Designing a minibinder for a coiled-coil hairpin protein

The target was the CT398-like coiled coil hairpin domain-containing protein of Akkermansia glycaniphila, possibly just one domain of it. The site posed a problem of mixed chemistry: it was mostly helical, with leucine, valine, isoleucine and glycine lying among charged side chains. A binder had to cover the nonpolar patches while accommodating the charges around them.

Target sequence: MIGGMEHRDLTDLLILQERDMQIVKLQRSLKAIPEQRTQLMQRAKDREKALLAARKAAQEHELSIKQIELEVKSKEALLAKLKIQQMETRKNDEYLAFASQIDTTASLIGDLETQQLELMERQPALQEAEQAARQRFEAARTSLKEQLAKFDAASERDGALVKQLLEERKALRAKVEPELLATYESIGKSRGLPVVIELPDDGVCPGCNMQVTEDVRGKVLIKLEVERCPNCGRILR

Starting 70-residue minibinder: MSEEEIRELTRELLKMSAIQVLLALFREYPDLSVDDLARVHDAHAAAKENPDLIDEAYDEIFEILKEASS

Backbone model:
């Protein structure tokens, strides 16, 4: 060293920061996994809800067909009874009353039979919808099991890597000068990584996008002391 | 999270493995600084190696998570 031109040594801090940036990258990768798992679980739940709704709709429709069929049979029995009673009466006013009831009952049977046919025409579409919903649910359930296993394996692998990096970080951290380390960790907590950044030729701090003064820019170029961005506090190199 | 929820989470973290702790922290505290993450990891590891340190680990982890939640 000649003439006091020695740069403040950032070597140990840059090594620590590179390690910490690897940990942050893994944090972000691992952060996405719980959301992806939740989305897959929600898709399977949505497919199950769709299956249950389609099954309920098909069952309620089948019950409606059966209820109309029973009502038609009941009205047909009533119609048969009314025709017998009409033939047995000897009073003209009773005969005409039975005729009116027969006409009304026959009209109701016709209306019910029209409704029955309309319901029966729709039944195959409901049965097909239930079968399609079942197939979609079973496929989603199978895909969920496979993808959850992949997410669990990735989480274990990347979690083990973070653990290893944190254990190695301890020795790297111990090499950094205490005052420099305190600045690094304070800015990292408040502003995030990177804390140590290269000041471009244009003098714009990449961390906060503010122009530094020519005085600060000149001091960074001289490399005699640790220089900080006056706006965000990041360490400029 | 309420203070009681943070206390319960801290108790649960001390029962977990180191990897389970890290995965839980990434889920519940995704913006935790690397230094705070390292402090939680170190406190947990110390308590696993020496059960006499569990109360100290609890206090340190709880305070880190409480600050991160504010």
């Amino acid at each position: 060293m000649i003439g006091g031109m020695e740069h403040r040594d950032l070597t140990d801090l840059l090594i620590l920061q590179e390690r910490d940036m690897q940990i942050v990258k893994l944090q972000r990768s691992l952060k996405a996994i719980p959301e992806q798992r939740t989305q897959l679980m929600q898709r399977a739940k949505d497919r199950e809800k769709a299956l249950l709704a389609a099954r309920k709709a098909a069952q309620e429709h089948e019950l409606s067909i059966k209820q109309i069929e029973l009502e038609v049979k009941s009205k047909e029995a009533l119609l048969a009874k009314l025709k017998i009673q009409q033939m047995e009466t000897r009073k003209n006013d009773e005969y005409l009353a039975f005729a009116s009831q027969i006409d009304t009952t026959a009209s109701l049977i016709g209306d019910l039979e029209t409704q029955q046919l309309e319901l029966m025409e729709r039944q195959p579409a409901l049965q097909e919808a239930e079968q399609a919903a079942r197939q979609r649910f079973e496929a989603a359930r199978t895909s969920l099991k496979e993808q959850l296993a992949k997410f669990d394996a990735a989480s274990e692998r990347d979690g083990a890597l973070v653990k290893q990096l944190l254990e190695e970080r301890k020795a790297l951290r111990a090499k950094v000068e205490p005052e420099l380390l305190a600045t690094y960790e304070s800015i990292g907590k408040s502003r995030g990584l990177p804390v140590v950044i290269e000041l471009p030729d244009d003098g714009v701090c990449p961390g906060c996008n503010m122009q530094v003064t020519e005085d600060v820019r000149g001091k960074v170029l001289i490399k005699l002391e640790v220089e900080r961005c006056p706006n965000c506090g990041r360490i400029l190199r | 999270m309420s203070e009681e929820e943070i206390r319960e989470l801290t108790r649960e973290l001390l029962k977990m493995s180191a990897i389970q702790v890290l995965l839980a922290l990434f889920r519940e505290y995704p913006d935790l600084s690397v230094d705070d993450l390292a402090r939680v990891h170190d406190a947990h590891a110390a308590a696993k190696e020496n059960p006499d340190l569990i109360d100290e680990a609890y206090d340190e982890i709880f305070e880190i998570l409480k600050e991160a939640s504010s």

All structures and outcomes here are computed predictions, and none was measured in a lab. Each trial was made on the best design so far, called the current lead, and compared with it.

1. The edit was I to S at position 19, in the binder's second helix, where the isoleucine lay against target G159 and A160. In this variant, predicted recognition of the target was far poorer, and the edit was dropped. No reliable bound arrangement emerged. Glycine and alanine leave an exposed patch of helix that a nonpolar side chain can cover, and serine was probably too small and polar to do so.

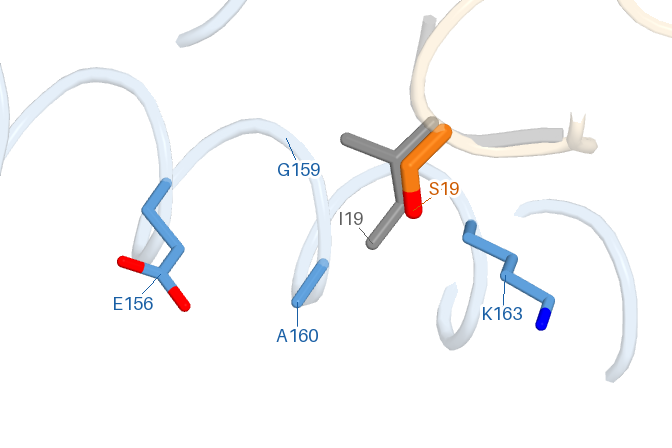
I to S at binder position 19 near target G159, A160 and K163, with the old side chain gray, the new one orange and target residues blue. Only one of the repeated predictions is pictured each time, with dashes for its possible hydrogen bonds; the text counts only contacts that most of the models share.

2. The edits were F to D at position 26 and L to Q at position 32. Binder F26, in the second helix, rested on target Q27, L30 and V162, while the backbone of loop residue L32 hydrogen-bonded to target Q27. My read on the pair was a probable large loss in affinity, so neither was kept. The binder could not be placed with confidence. Burying a carboxylate beside leucine and valine is costly, though the glutamine may also have disturbed the loop.

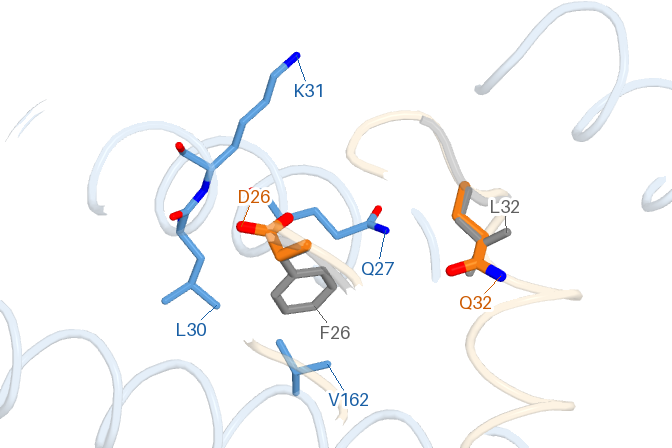
F to D at position 26 and L to Q at position 32, laid onto the earlier pose, with target Q27, L30, K31 and V162.

3. This trial combined I to Y at position 19 with F to A at position 26, replacing the binder's contacts with target G159 and A160 and with target Q27, L30 and V162, respectively. The predicted effect on binding was severe impairment, and the current lead stayed. The model found no convincing pose. Tyrosine may have been too bulky for so close an approach to the target helix, and alanine removed a ring's worth of packing, but their effects could not be separated.

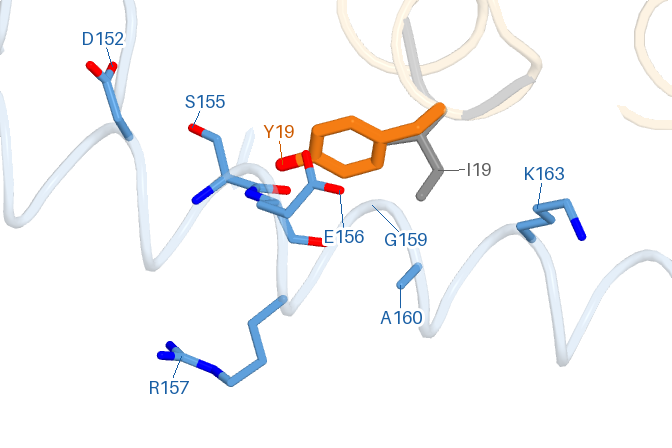
I to Y at position 19, laid onto the earlier pose, with target residues including S155, G159, A160 and K163.

4. The edit was H to K at position 41, in the binder's third helix, where histidine touched target L166. With this edit, the binder's predicted affinity fell sharply, and it was discarded. The complex had no dependable geometry. A flexible, positively charged lysine plausibly made a poor cover for leucine, especially with target K163 nearby.

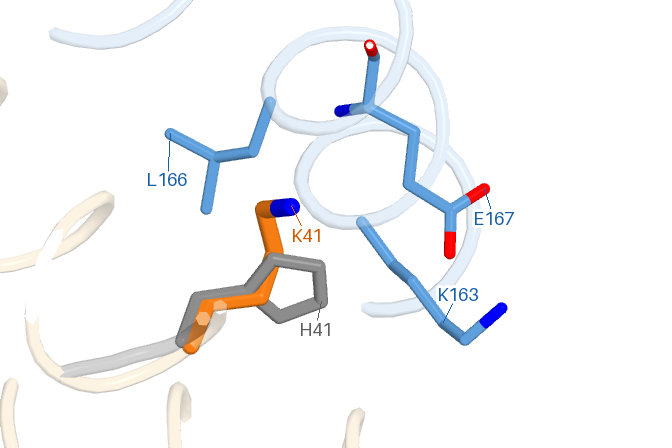
H to K at position 41, laid onto the earlier pose, with target K163, L166 and E167.

5. Next came H to L at position 41, again replacing the binder's ring against target L166. As I saw it, this was a plain loss for predicted binding, and histidine stayed. The new leucine still reached target L166, but binder L22 no longer did. Together with the lysine result, this suggested that histidine's flat shape and mild polarity suited a spot where nonpolar and charged surfaces met.

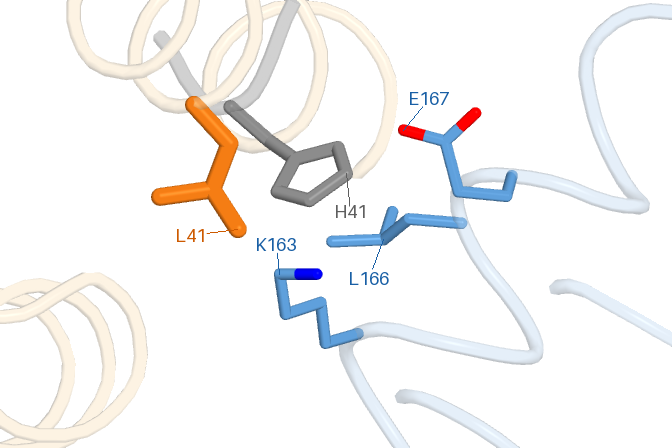
H to L at position 41, with target K163, L166 and E167.

6. The edits were P to D at position 30 and H to W at position 41. Binder P30 sat in a loop against target K31, and H41 lay on target L166. In the double variant, recognition was computed to be much poorer, so both were set aside. No trustworthy pose resulted. Although aspartate could in principle pair with lysine, losing proline may have loosened the loop, and tryptophan may have crowded the interface.

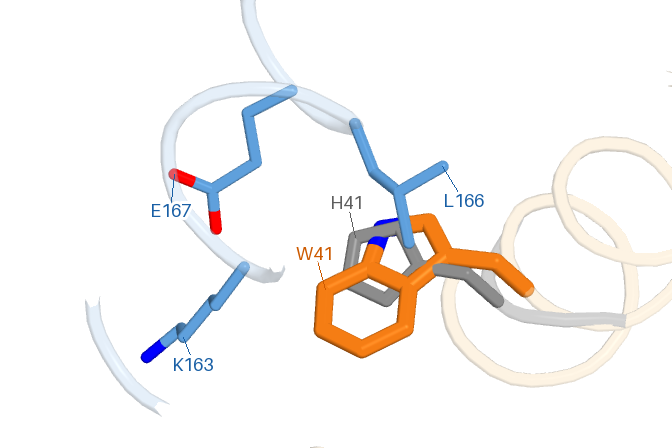
H to W at position 41, with target K163, L166 and E167.

7. Here I to S at position 19 was paired with A to D at position 38. Binder I19 covered target G159 and A160, while A38, in the third helix, only grazed target L166 and R169. My reading of the prediction was a large loss in affinity, and the current lead was unchanged. The binding mode was again uncertain. Serine alone had done as much in trial 1, so this said little about the aspartate.

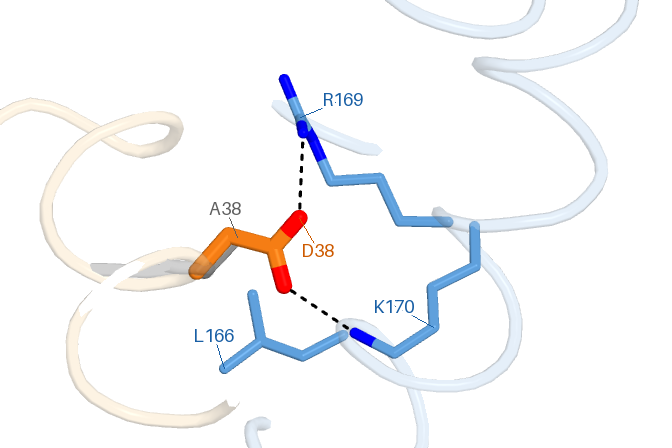
A to D at position 38, with target L166, R169 and K170.

8. The edits were L to V at position 22 and E to D at position 67. Binder L22, in the second helix, nestled against target V162, K163 and L166; E67, in the fourth, formed a salt bridge with target K189. For predicted binding, the pair was a probable wash and was not carried forward. Valine reached only target V162, but binder I19 picked up target K163, and aspartate kept the salt bridge. Each edit preserved its residue's chemical character, and the neighbor's new contact may have offset the shorter reach.

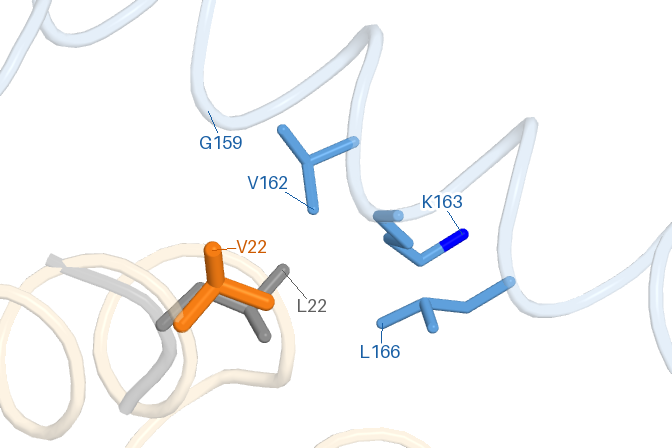
L to V at position 22, with target G159, V162, K163 and L166.

9. This trial made L to N at position 22 and S to E at position 33. The binder's leucine contacted target V162, K163 and L166, and its loop serine leaned on target K189. Where these edits were made, modelled affinity dropped steeply, and neither was retained. No confident placement was found. A polar amide in a nonpolar patch was a plausible cause, although the glutamate could have contributed.

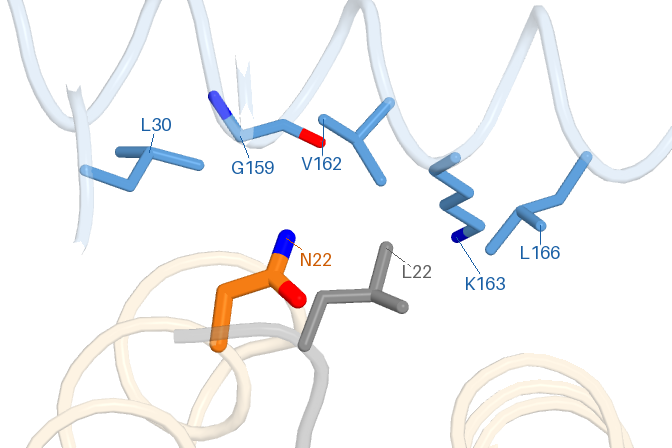
L to N at position 22, with target L30, V162, K163 and L166.

10. The edits were I to V at position 19 and Y to F at position 29. Binder I19 lay over target G159 and A160, whereas loop residue Y29 had no lasting contact with the target. The way I saw it, the pair was a gain for predicted binding, and it became the current lead. Valine kept the isoleucine's contacts and added target K163, while phenylalanine stayed off the target. A compact, branched side chain may have let the helices settle closer, but an indirect effect from position 29 could not be excluded.

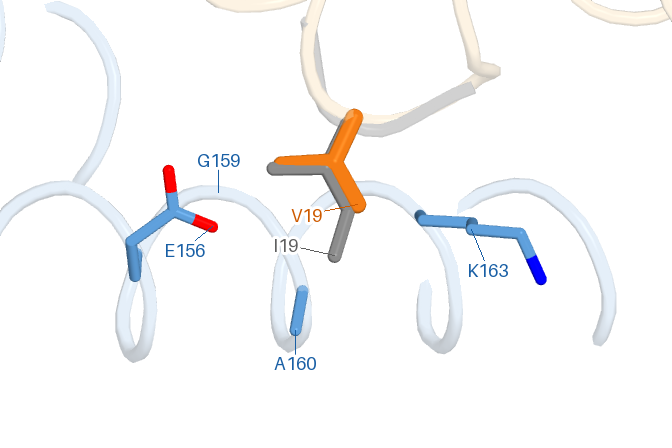
I to V at position 19, with target E156, G159, A160 and K163.

11. The edit was D to Y at position 31, a binder loop residue that just brushed target K31. In this variant, predicted recognition was intact but no better, so the aspartate stayed. Tyrosine made no consistent target contact, and a salt bridge between binder D42 and target K170 disappeared. Neither that bridge nor the loop contact seemed to carry much weight.

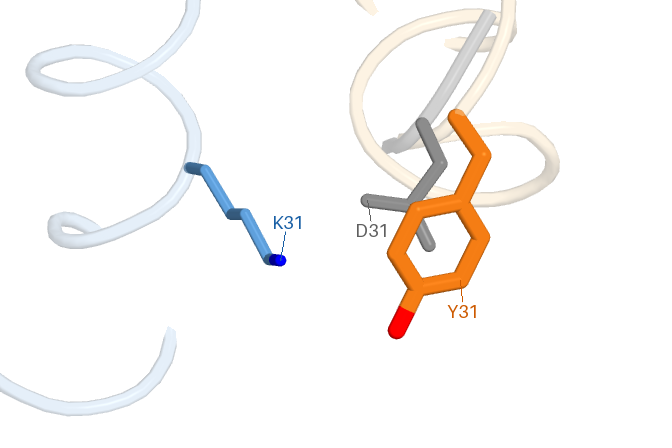
D to Y at position 31, with target K31.

12. The edit was V to P at position 34, at the start of the binder's third helix, where valine met target D20, I23 and R169. My read was a probable gain in affinity, and the proline joined the current lead. It kept target D20 and I23, left R169, and reached V24 and L193. Proline is well tolerated in a helix's first turn, so it may have stiffened the backbone while presenting its ring to more nonpolar surface.

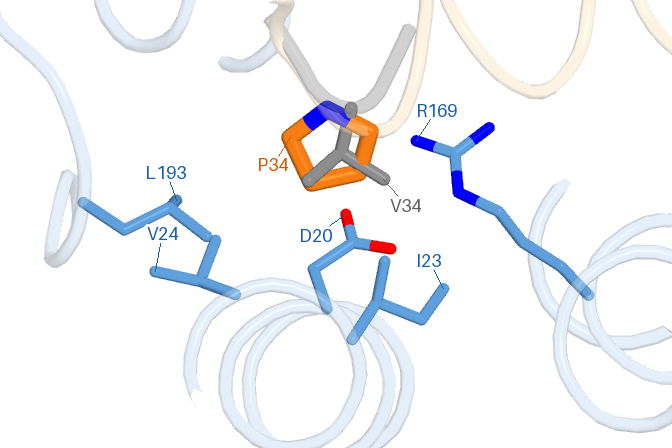
V to P at position 34, with target D20, I23, V24, R169 and L193.

13. The edits were F to A at position 26 and D to P at position 35. Binder F26 lay on target Q27, L30 and V162. Binder D35, early in the third helix, formed salt bridges with target R169 and R173 but also pressed against the like-charged E185. The predicted effect on binding was an improvement, and both edits entered the current lead. Alanine touched only target L30, proline rested on target R169 and E185, and binder L37 gained target Q27. Binder V19 lost target A160, P34 lost target L193, and the P30 backbone lost a hydrogen bond to target Q27. Relief of charge repulsion and a firmer helix start may have outweighed these losses, though neither edit was tested alone. Since alanine was acceptable here, tyrosine became the likelier culprit in trial 3, allowing for the different background.

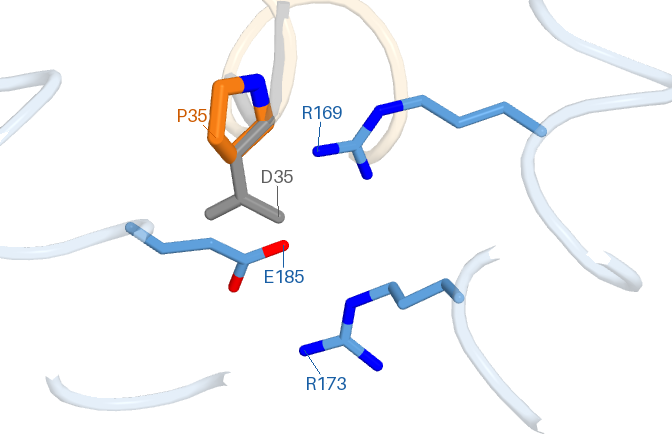
D to P at position 35, with target R169, R173 and E185.

14. This trial combined V to I at position 19 with L to F at position 22. Binder V19 now touched only target G159, and L22 touched target V162, K163 and L166. With these edits, predicted affinity was preserved without improving, and the current lead stood. Isoleucine regained target A160, and phenylalanine added target G159 to the leucine's contacts. Binder A26 reached target K31, and H41 traded packing on target E167 for a hydrogen bond to it. The larger side chains evidently fitted, but the contacts did not explain why they brought no benefit.

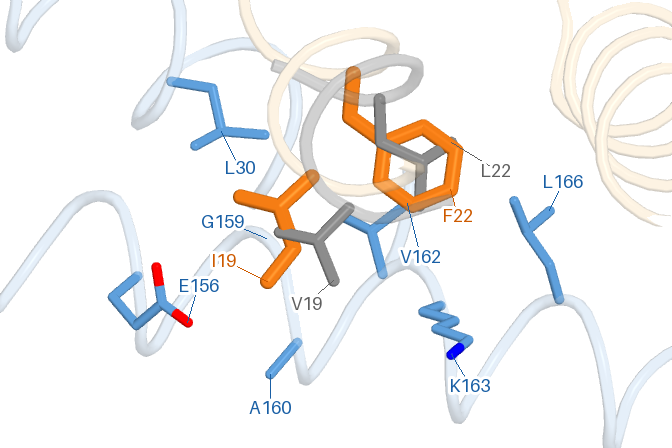
L to F at position 22 and V to I at position 19, with target G159, A160, V162, K163 and L166.

15. The edits were L to R at position 37 and H to F at position 41, both in the binder's third helix. L37 lay against target Q27 and L166, and H41 by now contacted target K163, L166 and E167. As I saw it, the pair was a heavy loss for predicted binding, and it was rejected. Arginine touched and hydrogen-bonded to target Q27 but left L166, and the binder's L32 backbone lost its own bond to Q27. Phenylalanine kept the histidine's contacts but could not hydrogen-bond. Uncovering target L166 and disturbing the loop may have been costly, though either edit could have been responsible.

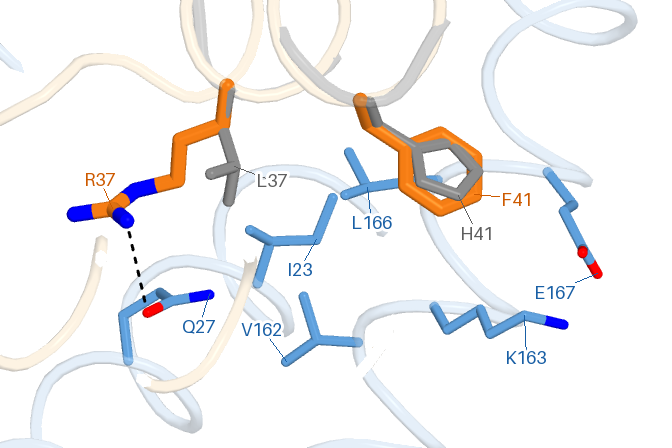
H to F at position 41 and L to R at position 37, with target Q27, K163, L166 and E167.

The best design overall came from trial 13. It carried V19, A26, F29, P34 and P35, had a confidently modelled interface, and was predicted to bind far better than the start.

Final sequence: MSEEEIRELTRELLKMSAVQVLLALAREFPDLSPPDLARVHDAHAAAKENPDLIDEAYDEIFEILKEASS

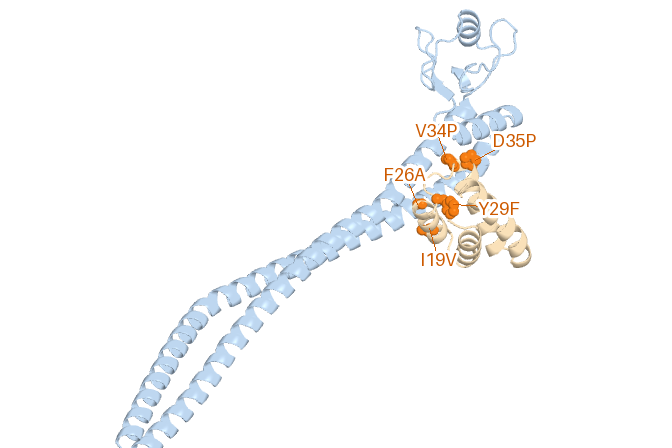
The whole final complex, with the target pale blue, the binder pale orange and side chains that differ from the start as orange spheres.

The predictions favored a snug, largely nonpolar face on the binder's second helix. Position 19 suited a branched hydrophobic residue over target G159, with valine in the best design. Position 22 suited leucine against target V162, K163 and L166, though valine and phenylalanine were tolerated in paired edits. Binder A18 lay on target K163, L23 on target L30 and S155, and alanine sufficed at position 26 alongside P35.

In the third helix, the predictions favored proline at position 34 against target D20, I23 and V24, and the best design had another at 35, beside target R169 and E185. Binder L37 and H41 covered target L166, and no variant replacing that histidine matched it. Around this core, binder P30 rested on target K31, the L32 backbone bonded to target Q27, and acidic D36 and E67 paired with target K189.

The clearest things to avoid were serine at binder position 19 and lysine or leucine at 41. Paired edits also cautioned, less firmly, against large aromatics at 19 or 41, polar or charged side chains at 22, 26 or 37, and an acid next to target E185.